# Editing a nanobody against a Rothia XRE family regulator

Our target was an XRE family transcriptional regulator from Rothia.

Target sequence: MSYKEQIARNVRAEMARQGLTQRELATVLNVSRQSVNSRLTCKVEFKVNELKLIADHLGIDVENLYKTSGAQVVAA

Starting nanobody: QVQLVESGGGLVQAEGSLRLSCLVSGDVFSTHNLGWYRQAPGKQREFVARILPDGETFYADSVRGRFTISKDNSKKTLYLQMGSLQPEDTAVYYCRLITPSNYWGQGTQVTVSS

Predicted starting complex, target first:
Amino acid sequence: MSYKEQIARNVRAEMARQGLTQRELATVLNVSRQSVNSRLTCKVEFKVNELKLIADHLGIDVENLYKTSGAQVVAA
Amino acid sequence: QVQLVESGGGLVQAEGSLRLSCLVSGDVFSTHNLGWYRQAPGKQREFVARILPDGETFYADSVRGRFTISKDNSKKTLYLQMGSLQPEDTAVYYCRLITPSNYWGQGTQVTVSS
């Protein structure tokens, strides 16, 4: 899994945990829903500032969005 | 120190309505995202609704169209207007000041009888 795919997976996981929809995420990032979908499906990478906006919006540490797949297996 | 105090819970018949309130202490009310969550017996706490500082609102699919989140900055009070209540809405409802430190109230019980 590429780093870009890992970040997108982490964002989707946190969206599920926090009840964040693609519509709300589009508002947070000030982009279209299509642009959100492009990021979540790894057609476009999330920018660093976008990950910070997501983290601030959800009240989480931005590092949670960068974490590696190995840490996820241990946390389960 | 931030404190959140919920009120307005109680017993209500199905299809009934309730309005929950959450008083937030401190000067952080108008500048942060605020939300309502709920926890039914034996289940994990789940998202219900969120309101942003600019007033934009977001809802879980299970409550959209039935519940309305709102706030009054002058009273530092967060509200949840619950309509068309069903037995599955029975839970302890919590308000949250959304920060990395996560401030929660103690909860208010809502019980919907059939």

Every structure and every change in binding here was predicted by computation, and none was measured.

## I98F

We began with the nanobody's Ile98, in CDR3, numbering sequentially along the chain. It rested against the target's Leu58, and the first trial made it phenylalanine. This was predicted to stabilize the complex, so the edit was kept. Phe98 had the same partner, and its broader ring probably covered that leucine more fully.

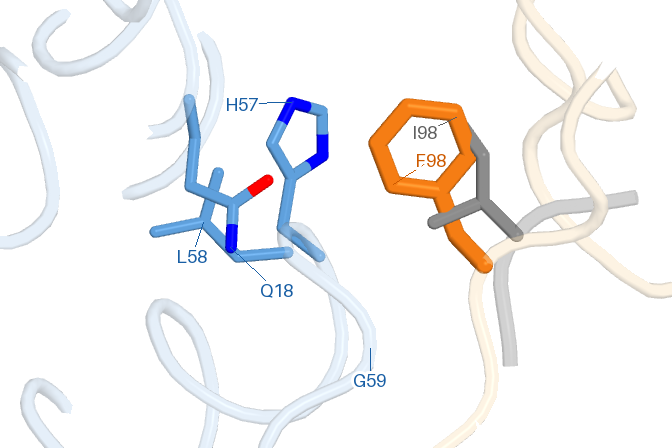
I98F near the target's Gln18, His57, Leu58 and Gly59, with the old side chain gray, the new one orange and target residues blue. Each close-up shows one of several predicted models, with close polar atoms joined by dashes; the text follows the consensus of the predictions, so the two can differ.

## R96V/P100I

Next came two CDR3 edits together. Arg96 hydrogen-bonded to the target's Gln18 and the backbone of Leu58, while Pro100 only grazed target residues Gly59, Ile60 and Asp61. The pair came out far behind in the prediction, with no reliable binding pose. Valine cannot make arginine's side-chain hydrogen bonds, but this trial alone could not apportion the blame.

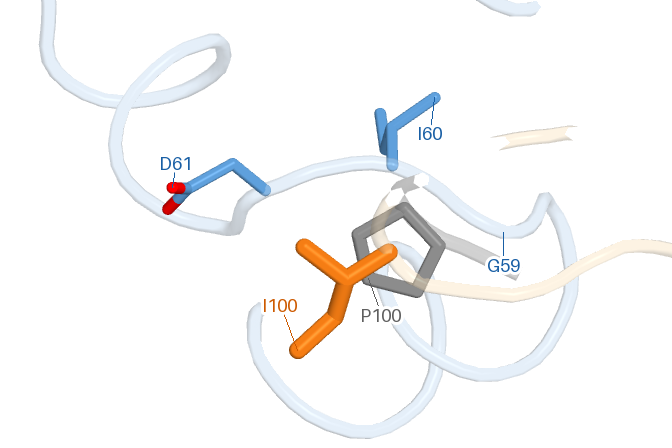
P100I overlaid on the earlier design's pose, beside the target's Gly59, Ile60 and Asp61.

## R50Y

In CDR2, Arg50 formed a salt bridge with the target's Glu24 and hydrogen bonds to the backbone of Gln18 and Gly19. With tyrosine there, the nanobody was predicted to bind far worse and could not be placed with confidence. A neutral ring presumably could replace neither the charge nor the several hydrogen-bond donors.

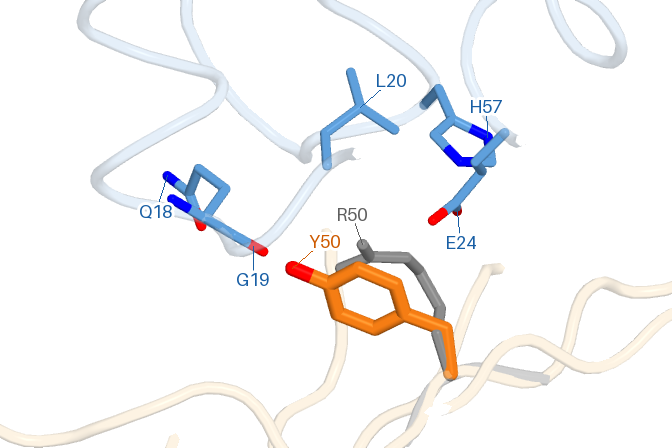
R50Y overlaid on the earlier design's pose, with the target's Gln18, Gly19 and Glu24.

## R96V

Now the valine edit was tried alone, removing the arginine that linked the target's Gln18 and Leu58. The predicted effect was strongly negative, and the pose was again uncertain. So this edit sufficed for a large loss without any change at Pro100, likely because the arginine's hydrogen bonds anchored CDR3.

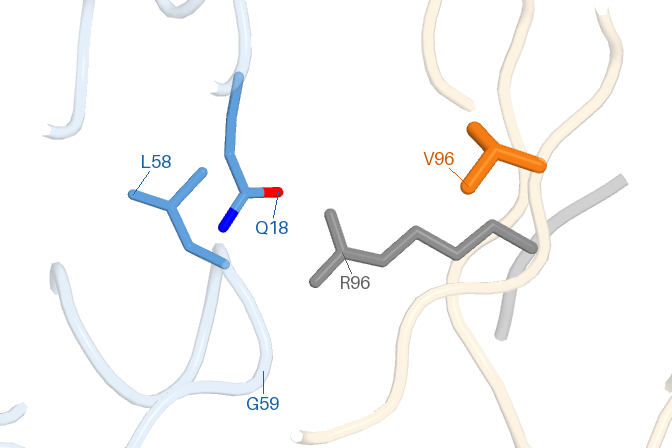
R96V beside the target's Gln18, Leu58 and Gly59.

## F58W

The nanobody's own residue 58, a CDR2 phenylalanine, lay against Glu24 and Thr27 on a target helix. Enlarging it to tryptophan was predicted to stabilize the complex greatly, and this became the best design so far. Trp58 kept both contacts and also reached the target's Arg23. Why would a ring suit such polar neighbors? Their side chains contain nonpolar carbons too, which the wide indole could plausibly cover.

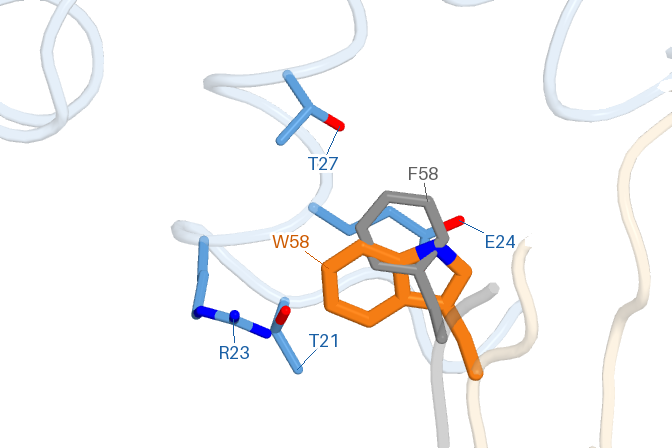
F58W with the target's Thr21, Arg23, Glu24 and Thr27.

## N33P/L52F

Both of these residues met the target's His57. Asn33, in CDR1, hydrogen-bonded to its side chain and backbone, and Leu52, in CDR2, pressed against it. The double edit came out far behind in the prediction and gave no dependable pose. Proline lacks asparagine's amide and may have distorted the loop, while phenylalanine may have crowded the histidine. Neither edit was tested separately.

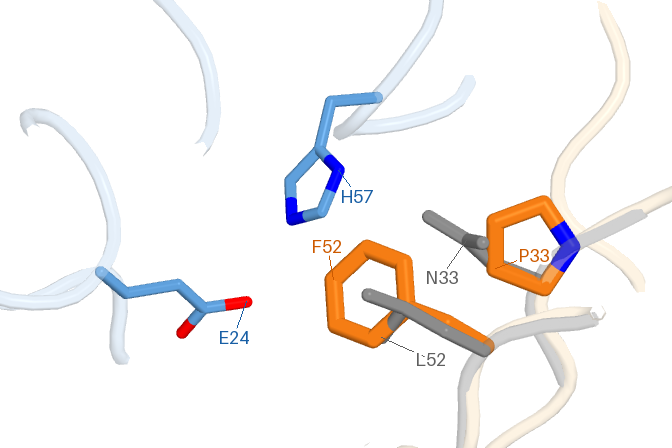
N33P/L52F overlaid on the earlier design's pose, near the target's Glu24 and His57.

## P100K

Back in CDR3, Pro100 leaned on the target's Ile60 in the best design so far. Swapping it for lysine left predicted binding about the same, and proline stayed. Lys100 also lay against Ile60, so its carbon chain apparently stood in for the proline ring. It formed no salt bridge with the target's nearby Asp61.

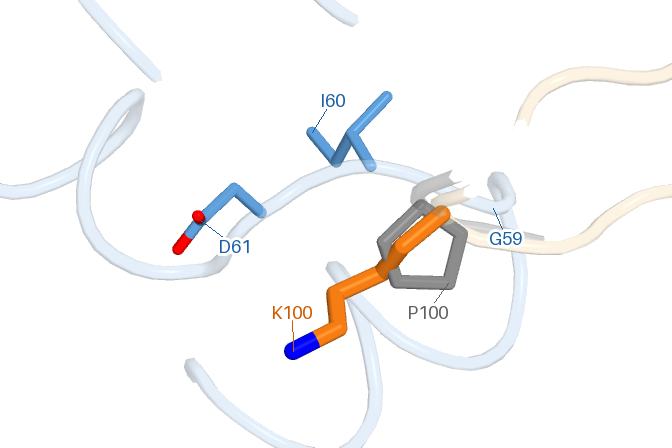
P100K next to the target's Gly59, Ile60 and Asp61.

## W58K

Trp58 spanned the target's Arg23, Glu24 and Thr27, and this trial put lysine in its place. The edit was predicted to destabilize the complex severely, leaving no trustworthy pose. You might have expected a positive charge to pair with Glu24, but losing the broad ring probably outweighed any such attraction.

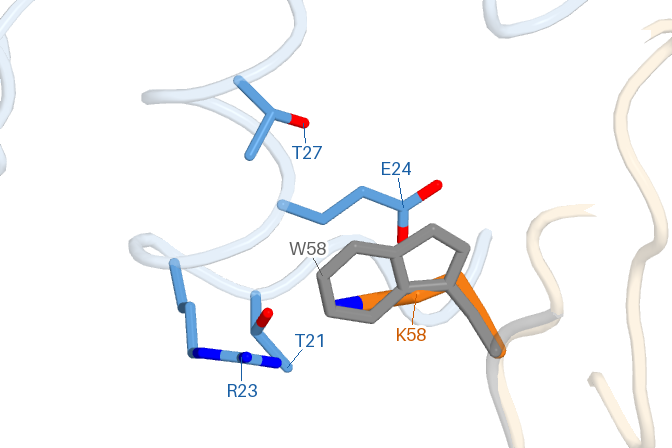
W58K overlaid on the earlier design's pose, with the target's Arg23, Glu24 and Thr27.

## W58E

What about the opposite charge? Glutamate replaced the same tryptophan, facing the same three target residues. The predicted effect was heavily negative, and the binding mode was left unresolved. Since both charges fared badly, the simplest reading was that this patch needed a large surface to cover it.

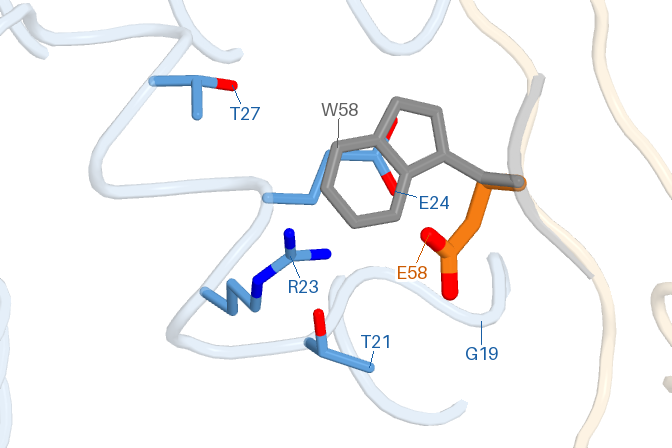
W58E overlaid on the earlier design's pose, facing the target's Arg23, Glu24 and Thr27.

## P100N

Here Pro100, with its contact to the target's Ile60, became asparagine. The variant was predicted to bind worse, and the edit was dropped. Asn100 only brushed the target's Gly59 and Ile60. A short polar side chain probably offered the isoleucine less nonpolar surface than either proline or lysine had.

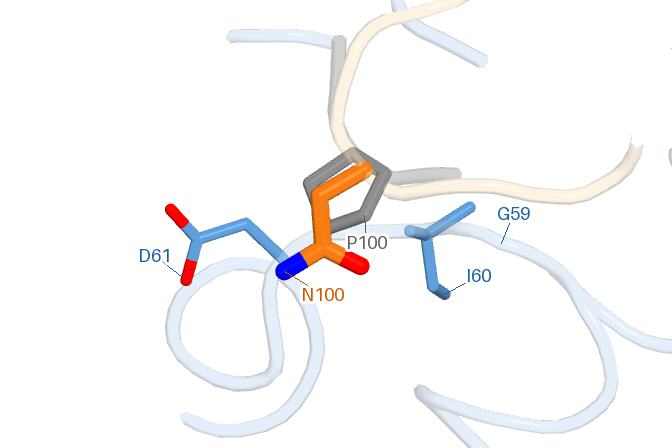
P100N beside the target's Gly59, Ile60 and Asp61.

## R50L

We returned to Arg50, which held the target's Glu24 and the backbone of Gln18 and Gly19. Leucine there came out far behind in the prediction, without a convincing pose. As with tyrosine, the charge was gone, and this side chain had no way to hydrogen-bond at all, which likely explained the loss.

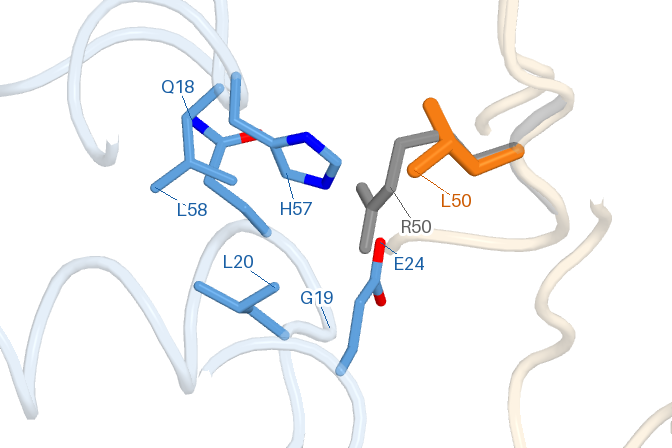
R50L overlaid on the earlier design's pose, near the target's Gln18, Gly19 and Glu24.

## R96G/T99I

By now, Arg96 hydrogen-bonded to the target's Gln18 and the backbone of both Leu58 and Gly59, while Thr99 scarcely reached Gly59. Changing them to glycine and isoleucine was predicted to destabilize the complex sharply, and no pose could be trusted. Given the valine result, losing the arginine was the likelier cause, though the two edits were not separated.

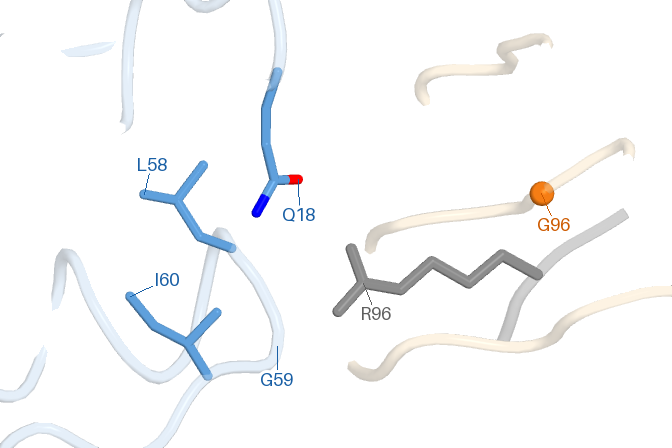
R96G with the target's Gln18, Leu58, Gly59 and Ile60.

## F98Y/T99I

This trial paired the same edit at Thr99, which just skimmed the target's Gly59, with tyrosine in place of Phe98, which sat against the target's Leu58. The predicted effect was positive, and both edits entered the best design so far. Tyr98 contacted Gly59 as well as Leu58, whereas Ile99 remained at the fringe. The tyrosine's longer reach offered a possible explanation, but neither edit could be credited individually.

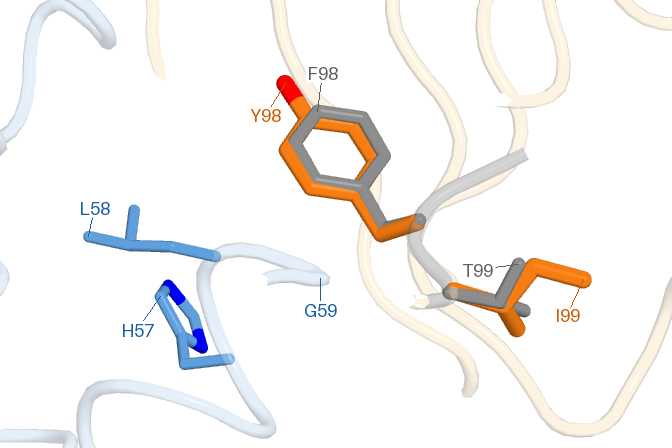
F98Y/T99I near the target's His57, Leu58 and Gly59.

## R96L

Leucine was then tried in place of Arg96, the hydrogen-bond partner of the target's Gln18, Leu58 and Gly59. This variant was predicted to bind much worse. Leu96 made only faint contact with Gln18, and the nanobody's framework Tyr37 now packed against that glutamine. The extra packing apparently could not repay the lost hydrogen bonds, in line with the valine and glycine variants.

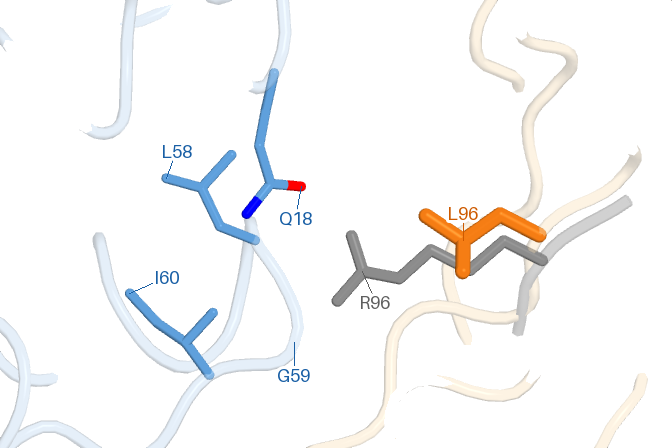
R96L beside the target's Gln18, Leu58, Gly59 and Ile60.

## W58F

Next, Trp58, still lying across the target's Arg23, Glu24 and Thr27, went back to the original phenylalanine. The reversal came out far behind in the prediction. Phe58 now touched only Glu24. This mirrored the earlier gain and suggested that the size of the ring mattered, beyond simply being aromatic.

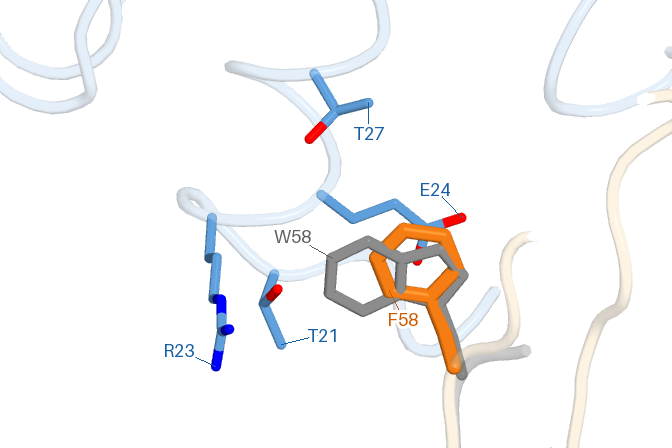
W58F with the target's Thr21, Arg23, Glu24 and Thr27.

## R50K

Arg50, with its salt bridge to the target's Glu24 and its backbone bonds to Gln18 and Gly19, was changed to the other strongly basic residue, lysine. The predicted effect was strongly negative, with no credible pose. Charge alone was evidently insufficient. Arginine's flat guanidinium group can donate hydrogen bonds over a wide span, which lysine's single amino group probably could not match.

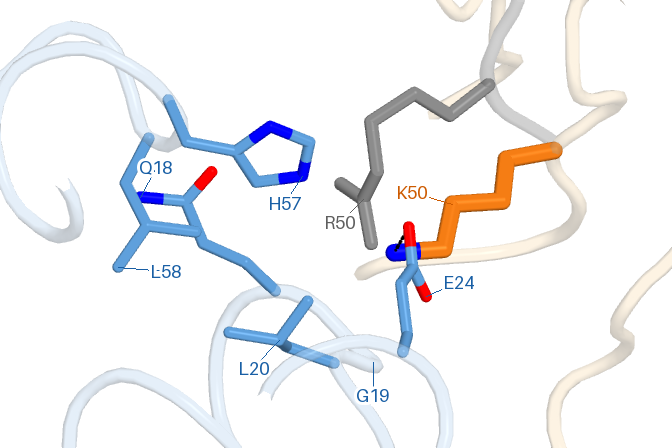
R50K near the target's Gln18, Gly19, Leu20 and Glu24.

## R50Q/W58Y

This trial changed two CDR2 residues that shared the target's Glu24. Arg50 also bonded to the target backbone at Gln18 and Gly19, and Trp58 also covered Arg23 and Thr27. The pair was predicted to destabilize the complex greatly, and its placement was uncertain. Glutamine is shorter and uncharged, and tyrosine has a smaller ring system, so either or both could have been responsible.

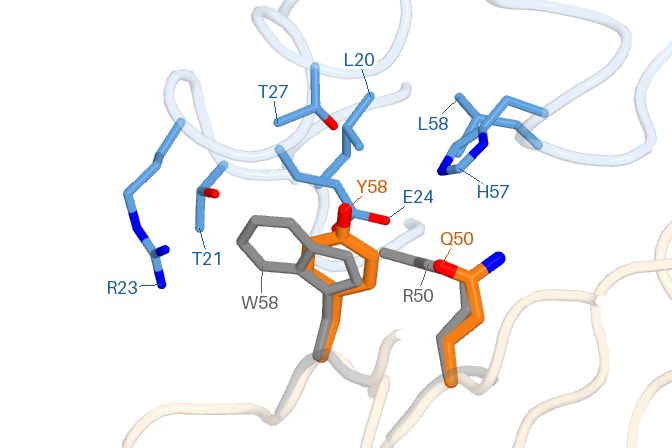
R50Q/W58Y overlaid on the earlier design's pose, with the target's Arg23, Glu24 and Thr27.

## The resulting design

The best design overall carried F58W/I98Y/T99I. It was predicted to bind far better than the starting nanobody, with a confidently modelled interface.

Final sequence: QVQLVESGGGLVQAEGSLRLSCLVSGDVFSTHNLGWYRQAPGKQREFVARILPDGETWYADSVRGRFTISKDNSKKTLYLQMGSLQPEDTAVYYCRLYIPSNYWGQGTQVTVSS

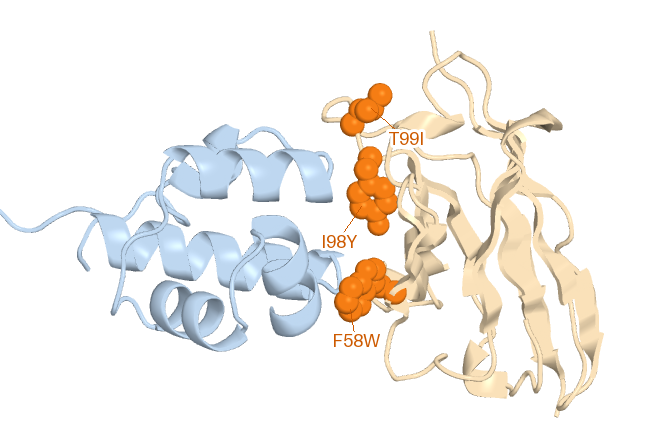
The whole final complex, with the target pale blue, the nanobody pale orange and the side chains that differ from the start as orange spheres.

## What this target wants from a binder

Above all, the predictions favored two arginines on the nanobody. Arg50 joined the target's Glu24 to the backbone of Gln18 and Gly19, and Arg96 bonded to Gln18 and the backbone of Leu58 and Gly59. Every variant that replaced either was predicted to bind far worse, even with lysine at position 50.

Around those anchors, the predictions favored broad rings. Tryptophan at nanobody position 58 covered the target's Arg23, Glu24 and Thr27, and an aromatic residue at 98 covered the target's Leu58, with tyrosine preferred in combination with Ile99. Position 100 accepted proline or lysine against the target's Ile60.

The nanobody's Asn33 and Leu52 held the target's His57, though they were only tested together. Framework Tyr37 hydrogen-bonded to the target's Gln18, and Phe47 lay against Gln18 and Gly19, but neither was varied. Nor was the nanobody's Arg64, whose positive charge remained close to the target's Arg23.

The predictions therefore argued for keeping both arginines and the tryptophan, and against smaller or charged side chains at nanobody position 58, asparagine at 100, and the N33P/L52F pair.